Designing an antibody against a sigma-70 family protein

The target is a sigma-70 family RNA polymerase sigma factor from Cloacibacterium.

Target sequence: MNFKELISSCLQKNAQSQRELYDYLAPRLFGTCLKYAQNQDDAKDYFQESFILIFKNLHQFNFKSDLFFWAKKITINHCISQLKKNKNLAFTDLETIETHEEINEEEEFSIDQLLKLVQELPTQYKMVFNLYVLDHYSHREIAEMLNISEGTSKSNLSRAKMILKQKITSQQKNTLYYHEK

Starting antibody Fv: VH: QVQLVQSGAEVKKPGASVKVSCKASGYTFTSYVISWVRQAPGQGIEWMGWIDPKDGQANYAQKVQGRVTMTTDRSTSTAYMDLRSLRSDDTAVYYCARVEGERSLDYYIPISIDVWGQGTTVTVSS VL: DVVMTQSPLSLPVTLGQPASISCRSSQSLLLILTRARRNWFQQRPGQSPRRLIYKVSNLDSGVPDRFSGSGSGTDFTLKISRVEAEDVGFYYCMQGLLDRITFGGGTKVEIK

Co-folded model of the target and the binder:
Amino acid sequence: MNFKELISSCLQKNAQSQRELYDYLAPRLFGTCLKYAQNQDDAKDYFQESFILIFKNLHQFNFKSDLFFWAKKITINHCISQLKKNKNLAFTDLETIETHEEINEEEEFSIDQLLKLVQELPTQYKMVFNLYVLDHYSHREIAEMLNISEGTSKSNLSRAKMILKQKITSQQKNTLYYHEK
Amino acid sequence: QVQLVQSGAEVKKPGASVKVSCKASGYTFTSYVISWVRQAPGQGIEWMGWIDPKDGQANYAQKVQGRVTMTTDRSTSTAYMDLRSLRSDDTAVYYCARVEGERSLDYYIPISIDVWGQGTTVTVSS
Amino acid sequence: DVVMTQSPLSLPVTLGQPASISCRSSQSLLLILTRARRNWFQQRPGQSPRRLIYKVSNLDSGVPDRFSGSGSGTDFTLKISRVEAEDVGFYYCMQGLLDRITFGGGTKVEIK
Repeated sequence: MNFKELISSCLQKNAQSQRELYDYLAPRLFGTCLKYAQNQDDAKDYFQESFILIFKNLHQFNFKSDLFFWAKKITINHCISQLKKNKNLAFTDLETIETHEEINEEEEFSIDQLLKLVQELPTQYKMVFNLYVLDHYSHREIAEMLNISEGTSKSNLSRAKMILKQKITSQQKNTLYYHEK
Repeated sequence: QVQLVQSGAEVKKPGASVKVSCKASGYTFTSYVISWVRQAPGQGIEWMGWIDPKDGQANYAQKVQGRVTMTTDRSTSTAYMDLRSLRSDDTAVYYCARVEGERSLDYYIPISIDVWGQGTTVTVSS
Repeated sequence: DVVMTQSPLSLPVTLGQPASISCRSSQSLLLILTRARRNWFQQRPGQSPRRLIYKVSNLDSGVPDRFSGSGSGTDFTLKISRVEAEDVGFYYCMQGLLDRITFGGGTKVEIK
């Protein structure tokens, strides 16, 4: 696919080219919205809103980066902006002693099971976990995006990891029960 | 009888481009991601990136970002790696490889490589 | 990016004796939570890599049972219980991440 031709045609408002760009981006960007949104209806709203922003900003894309990752950043920023409107968010300021919480054993645990547990996290921990672990943002970038300190970003990540470890351990005990049947 | 068959050896001058093909057979082409790696003489294996034939999304290693394009043609079950602005240190054997993995949310989550192409030698010299 | 440190880089071995190659990942968290992403490959001179071990410890089809894999935390290991002449060549660990693959630097196994 020649993205320079496609984007140039989209900027000229060619409807077929706009549909081709949408079809190229949509499946994965919806997945992005699903992992940040609290429910499927919100994910659909964020997804549609993100596409409006992508087309609005398409003239700024400079071909120095991958088109999908450029569009994904716009989508993530929009999801985060919508989640920050939730005034119930409270980022933990408690200093977490760095890292004794590593999982001590290798367990047979699928990545899909992990991602499902991440969706069950409180919103502030899910946001920091998704941004840092899944989407590879630095703590400095997260701090800027969430308007918190780098230390707060690190402590909320540590709490997310702790909650996930407890959930993983609990599921592993249930697996041993099934194994005996 | 899963196979990945690559195009033949290439000799190129610095500044040129090379496009290596990888024809897949014996499986549903869109069910697996195709990775590209290279191995310079006497060196280890370097991951270059992958292409997902299902949606055409590529992900590139940082070292080659901006010089490489990975594509697929579903109608011929063929993956392509196009490396531009060649330098002498791009001299290597290039492999395509089928990646076992899972699609989850907006990621492909790799598990292993179960099938390798035979390799394509690319020599870049003056 | 995640760095895979493979050691040793060169492993001279005596026929019939055990051998061990290790890899360490610079990233510890999510890779530890899944066993399915740790692999070992053998590459004989002039050939494509061949998978030996997948999912930490599962032998691939046709791989002799003198090969074994294990791992815990950020570390994983390939062992050969009794080295044979056909085991000469290069060995690479590999680890999958979210949307990426990382290879170790390789270990040349050769007979003393």

All structures and binding effects here are computed, and none has been tested experimentally. Numbering is sequential along each chain, with H: and L: marking the antibody's heavy and light chains and target residues left unprefixed.

The first variant combines H:Q57W and H:I109Y. H:Gln57 hydrogen-bonds to Tyr24 and rests against Arg28 and Phe68, while H:Ile109 touches Ile111. How does its binding compare with the starting design's?

Prediction: It binds far better and becomes the current lead. The tryptophan gives up the hydrogen bonds but lies against Arg28 and Phe68, and the tyrosine still meets Ile111. Broad rings may cover these surfaces better, though neither replacement can be credited alone.

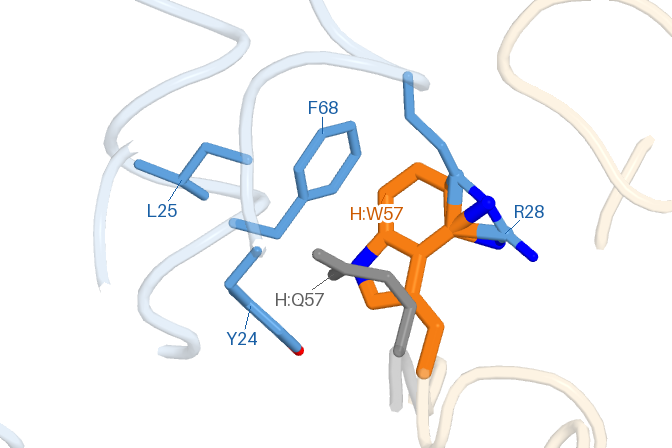
H:Q57W near Tyr24, Arg28 and Phe68, with the old side chain gray, the new one orange and target residues blue. These views use one predicted model apiece and draw its polar contacts as dashes; the text follows the consensus of the predictions, so the two can differ.

H:Glu102 now touches Ile111 and hydrogen-bonds to its backbone, and H:Ser104 bonds to Asp112. Suppose H:E102R and H:S104N were present. Would this be a poorer binder?

Prediction: Yes, a far poorer one. The complex can no longer be modeled reliably, so there are no trustworthy contacts to explain why.

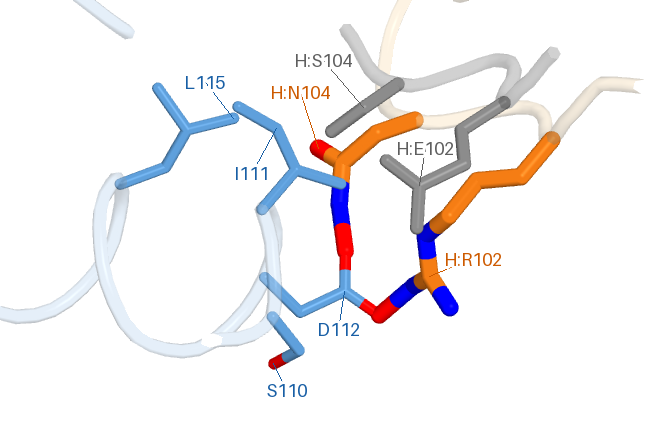
H:E102R and H:S104N near Ile111 and Asp112.

H:Tyr107 hydrogen-bonds to Lys35 and Asp135 and leans on Leu134. Is binding worse or better with H:Y107H?

Prediction: Better, and the replacement is kept. Histidine preserves both bonds and the Leu134 contact, while H:Glu102 loses its backbone bond. The smaller polar ring may suit this charged spot, but the contacts do not clearly explain the gain.

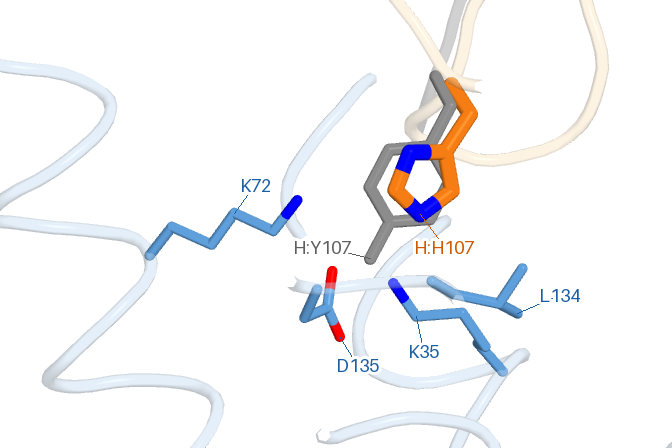
H:Y107H among Lys35, Lys72, Leu134 and Asp135.

H:Trp50 grazes Arg28, H:Ala58 has no lasting contact, and H:Leu105 sits against Gly31, Leu34 and Lys35. What is the net effect of H:W50Q, H:A58P and H:L105Y?

Prediction: A net gain, and all three join the current lead. The glutamine makes no stable contact, the proline meets Phe68, and the tyrosine keeps leucine's partners while reaching Leu115 and Gln119. H:Trp57 also bonds to the Tyr24 backbone. The wider coverage plausibly accounts for the group's gain.

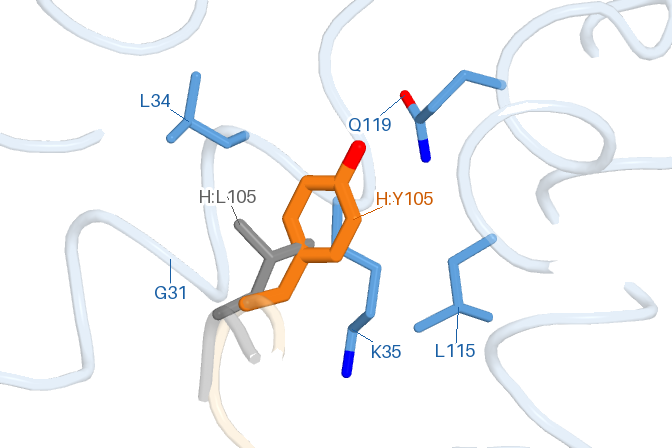
H:L105Y with Gly31, Leu34, Lys35, Leu115 and Gln119.

H:Asp106 forms salt bridges with Lys35 and Lys72 and a hydrogen bond to Thr32, although it lies near the like-charged Asp135. Could H:D106T cost the binder some grip?

Prediction: Yes, the grip loosens greatly. Threonine retains only a backbone bond to Arg28 and contact with Gly31. Pairing with the two lysines apparently outweighs any repulsion from Asp135.

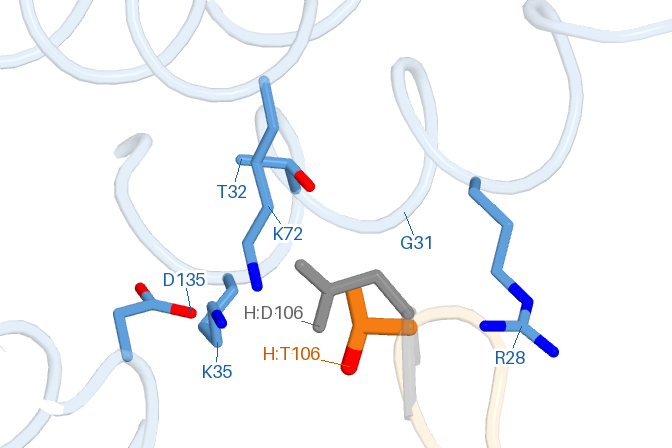
H:D106T near Thr32, Lys35, Lys72 and Asp135.

H:Ser104 bonds to Asp112, and H:Tyr105 spans from Gly31 to Gln119. Following H:S104V and H:Y105R, how does binding compare with the current lead's?

Prediction: It is far worse. Valine touches Ile111 but cannot make serine's hydrogen bond, and arginine only brushes Leu115 and Gln119. Either loss could contribute.

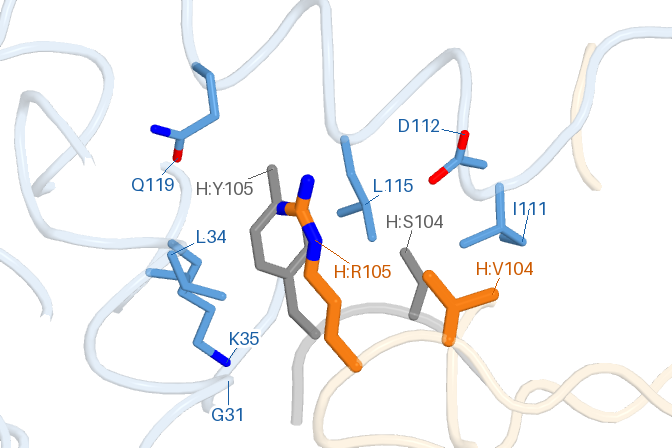
H:S104V and H:Y105R near Leu34, Asp112, Leu115 and Gln119.

H:Glu102 touches Ile111, H:Tyr109 covers Ile111 and Leu115, and L:Arg37 skims Ile111. Would H:E102L, H:Y109W and L:R37K make a poorer binder?

Prediction: Yes, a poorer one. Leucine still meets Ile111, tryptophan adds Leu134, and lysine makes no lasting contact. H:His107 loses a bond it has formed with Lys72, so the extra bulk may unsettle the loop.

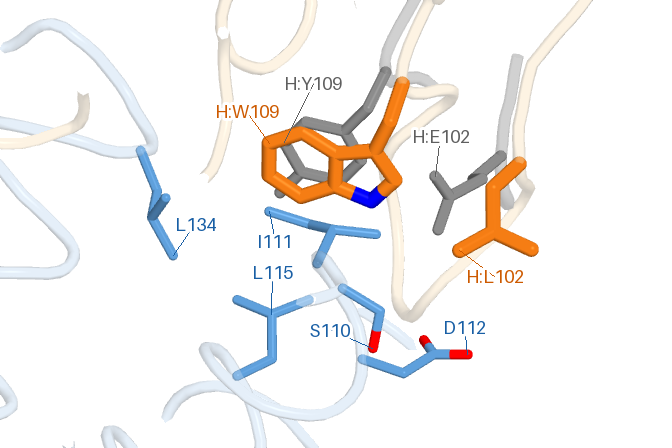
H:E102L and H:Y109W beside Ile111, Leu115 and Leu134.

H:Gly56 lightly touches Phe68, H:Ser104 bonds to Asp112, and H:Asp106 pairs with both lysines. Is binding worse or better with H:G56V, H:S104D and H:D106H?

Prediction: Much worse. Valine finds no steady partner, the new aspartate loses the Asp112 bond, and histidine contacts only Gly31. Removing the salt bridges while placing an acid near Asp112 is probably costly.

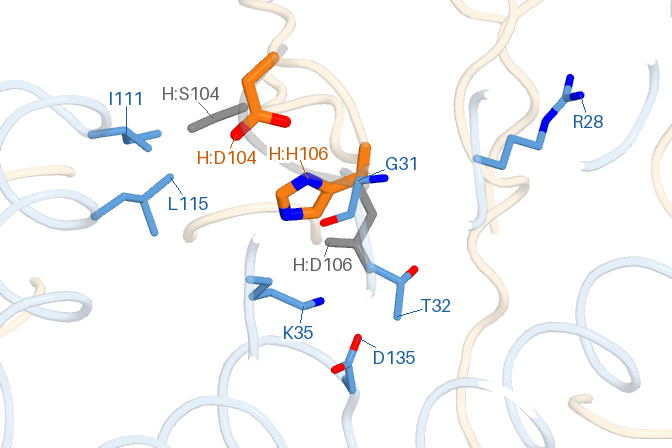
H:S104D and H:D106H near Gly31, Lys35 and Leu115.

H:Pro58 rests on Phe68 and H:Glu102 on Ile111. What is the net effect of H:P58H with H:E102L?

Prediction: A large net loss. Histidine adds a bond to Asp66 and leucine adds contact with Asp112, but the antibody shifts, and H:Trp57 loses its Tyr24 bond and Leu25 contact. Proline's rigidity may help position that neighboring ring.

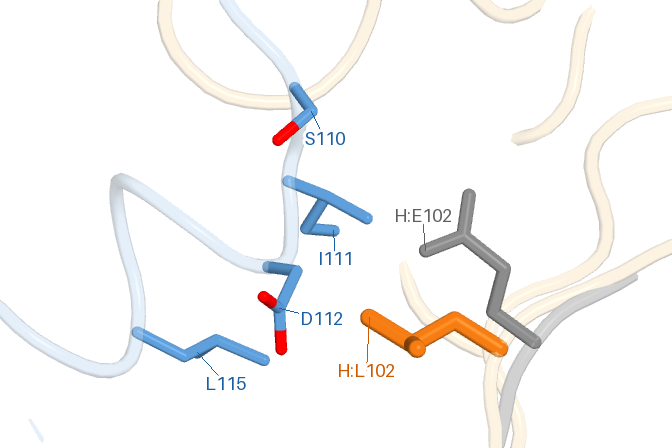
H:E102L beside Ile111 and Asp112.

H:Ser104 hydrogen-bonds to Asp112, and L:Asp99 to His136. Could H:S104N and L:D99L weaken the grip?

Prediction: Yes, it loosens. Asparagine keeps the Asp112 bond and touches Leu115, while leucine trades the His136 bond for packing against Leu134 and His136. That trade may be unfavorable, or asparagine may fit less well.

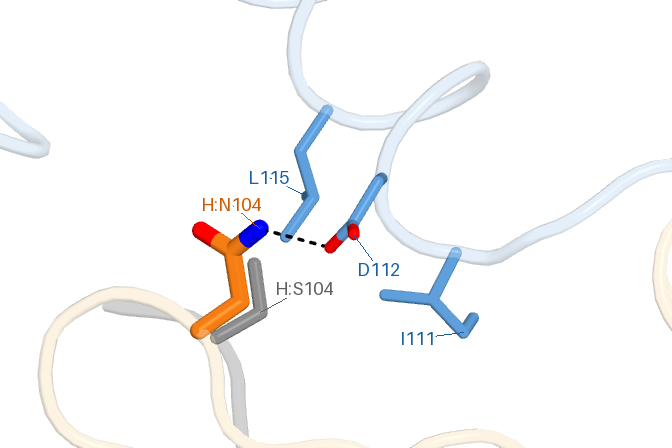
H:S104N near Asp112 and Leu115.

H:Tyr105 lies across Leu34 and Leu115, next to H:Asp106 and its salt bridges. How does a variant with H:Y105F and H:D106R compare?

Prediction: It binds far worse. Phenylalanine keeps most of tyrosine's contacts, but arginine settles against Phe30 and Gly31 without the bridges. Reversing the charge beside two lysines is the likelier cause.

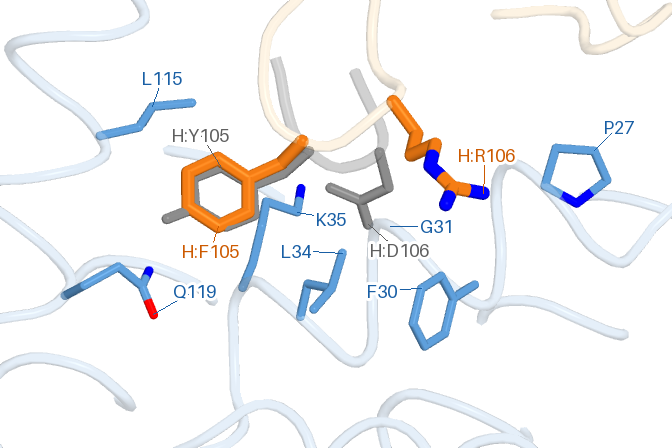
H:Y105F and H:D106R near Phe30, Gly31 and Lys35, with the old binder overlaid on the new pose.

H:Asp52 forms a salt bridge with Arg28, and H:Trp57 covers Leu25, Arg28, Leu29 and Phe68. Suppose H:D52E and H:W57D were present. Would binding suffer?

Prediction: Yes, it weakens. The glutamate loses steady contact, and the new aspartate bridges to Arg28 instead. One salt bridge is exchanged for another, probably leaving nothing to offset the lost hydrophobic packing.

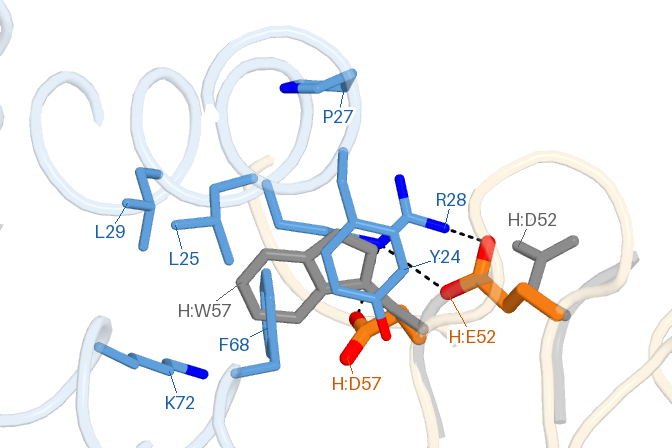
H:D52E and H:W57D near Leu25, Arg28, Leu29 and Phe68.

H:Tyr109 presses against Ile111 and Leu115. Is binding worse or better with H:Y109F?

Prediction: Neither; it is about the same, and the current lead keeps tyrosine. Phenylalanine holds both contacts, suggesting that the hydroxyl matters little, even though H:His107 loses its bonds to Lys72 and the Leu134 backbone.

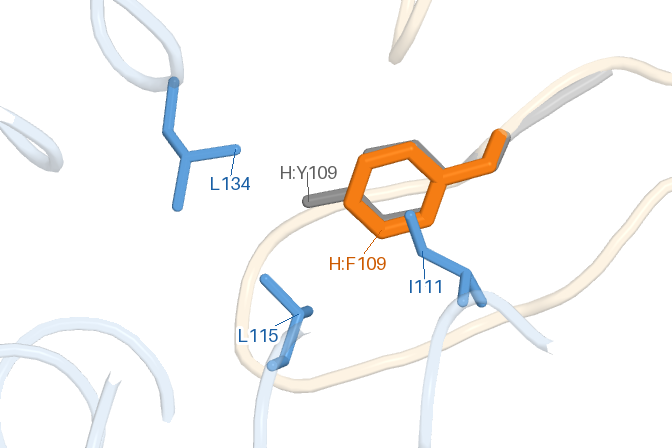
H:Y109F beside Ile111 and Leu115.

H:Glu102 touches Ile111, L:Leu29 meets Lys161, and L:Leu31 grazes Glu105. What is the net effect of H:E102L, L:L29E and L:L31T?

Prediction: A net loss. The leucine touches Ile111 and Asp112, the new glutamate bonds to Tyr132, and the threonine has no steady partner. H:Ser104 loses its Asp112 bond, which may contribute.

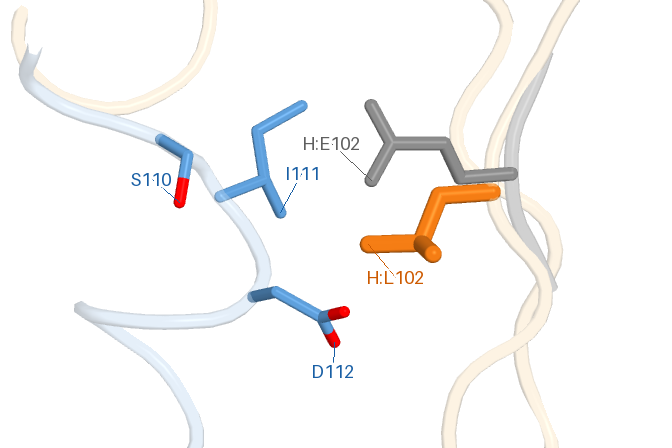
H:E102L near Ser110, Ile111 and Asp112.

H:Tyr105 covers Gly31, Leu34, Lys35, Leu115 and Gln119, while L:Arg35 touches Glu105. Could H:Y105R and L:R35L cost some grip?

Prediction: Yes, the grip slackens. The leucine meets Glu105 and Glu107 without a charge to complement them. The arginine touches Gly31 and bonds to Gln119 but leaves both target leucines, again suggesting it is a poor substitute for a ring.

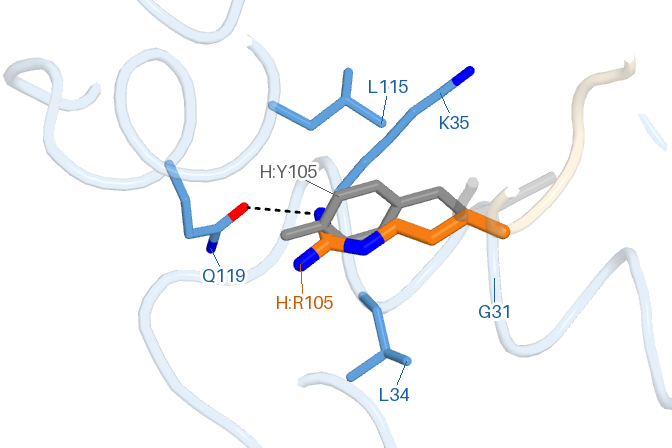
H:Y105R near Gly31, Leu34, Leu115 and Gln119.

The best design overall is the fourth variant, carrying H:W50Q, H:Q57W, H:A58P, H:L105Y, H:Y107H and H:I109Y. It is predicted to bind far better than the starting antibody, with a confidently modeled interface.

Final sequence: VH: QVQLVQSGAEVKKPGASVKVSCKASGYTFTSYVISWVRQAPGQGIEWMGQIDPKDGWPNYAQKVQGRVTMTTDRSTSTAYMDLRSLRSDDTAVYYCARVEGERSYDHYYPISIDVWGQGTTVTVSS VL: DVVMTQSPLSLPVTLGQPASISCRSSQSLLLILTRARRNWFQQRPGQSPRRLIYKVSNLDSGVPDRFSGSGSGTDFTLKISRVEAEDVGFYYCMQGLLDRITFGGGTKVEIK

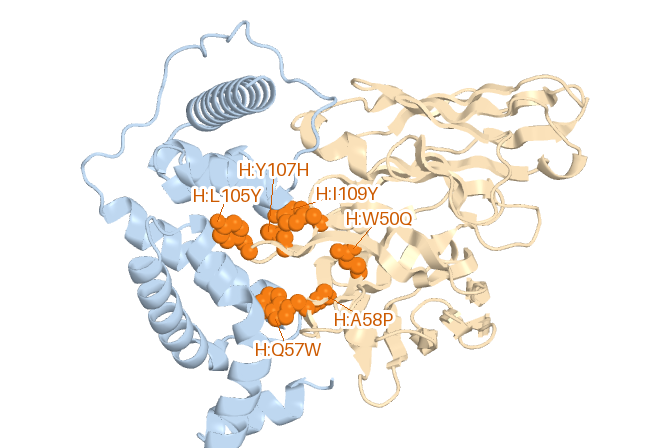
The final complex, with the target pale blue, the binder pale orange and side chains that differ from the start as orange spheres.

The predictions favor acidic side chains facing this target's basic residues, most clearly H:Asp106 between Lys35 and Lys72, along with H:Asp52 and H:Asp55 at Arg28. Beside them, histidine is preferred to tyrosine at H:107. They also favor aromatic rings on the hydrophobic patches: tryptophan at H:57 with neighboring H:Pro58 over Phe68, tyrosine at H:105 across Leu34 and Leu115, and tyrosine or phenylalanine at H:109 on Ile111.

The changes to avoid are removing the charge at H:106 and swapping the rings at H:57 or H:105 for charged residues. H:Glu102 and the small, polar H:Ser104 also look best left alone. Apart from H:106, these cautions rest on combined replacements, so each position's share of the predicted loss remains uncertain.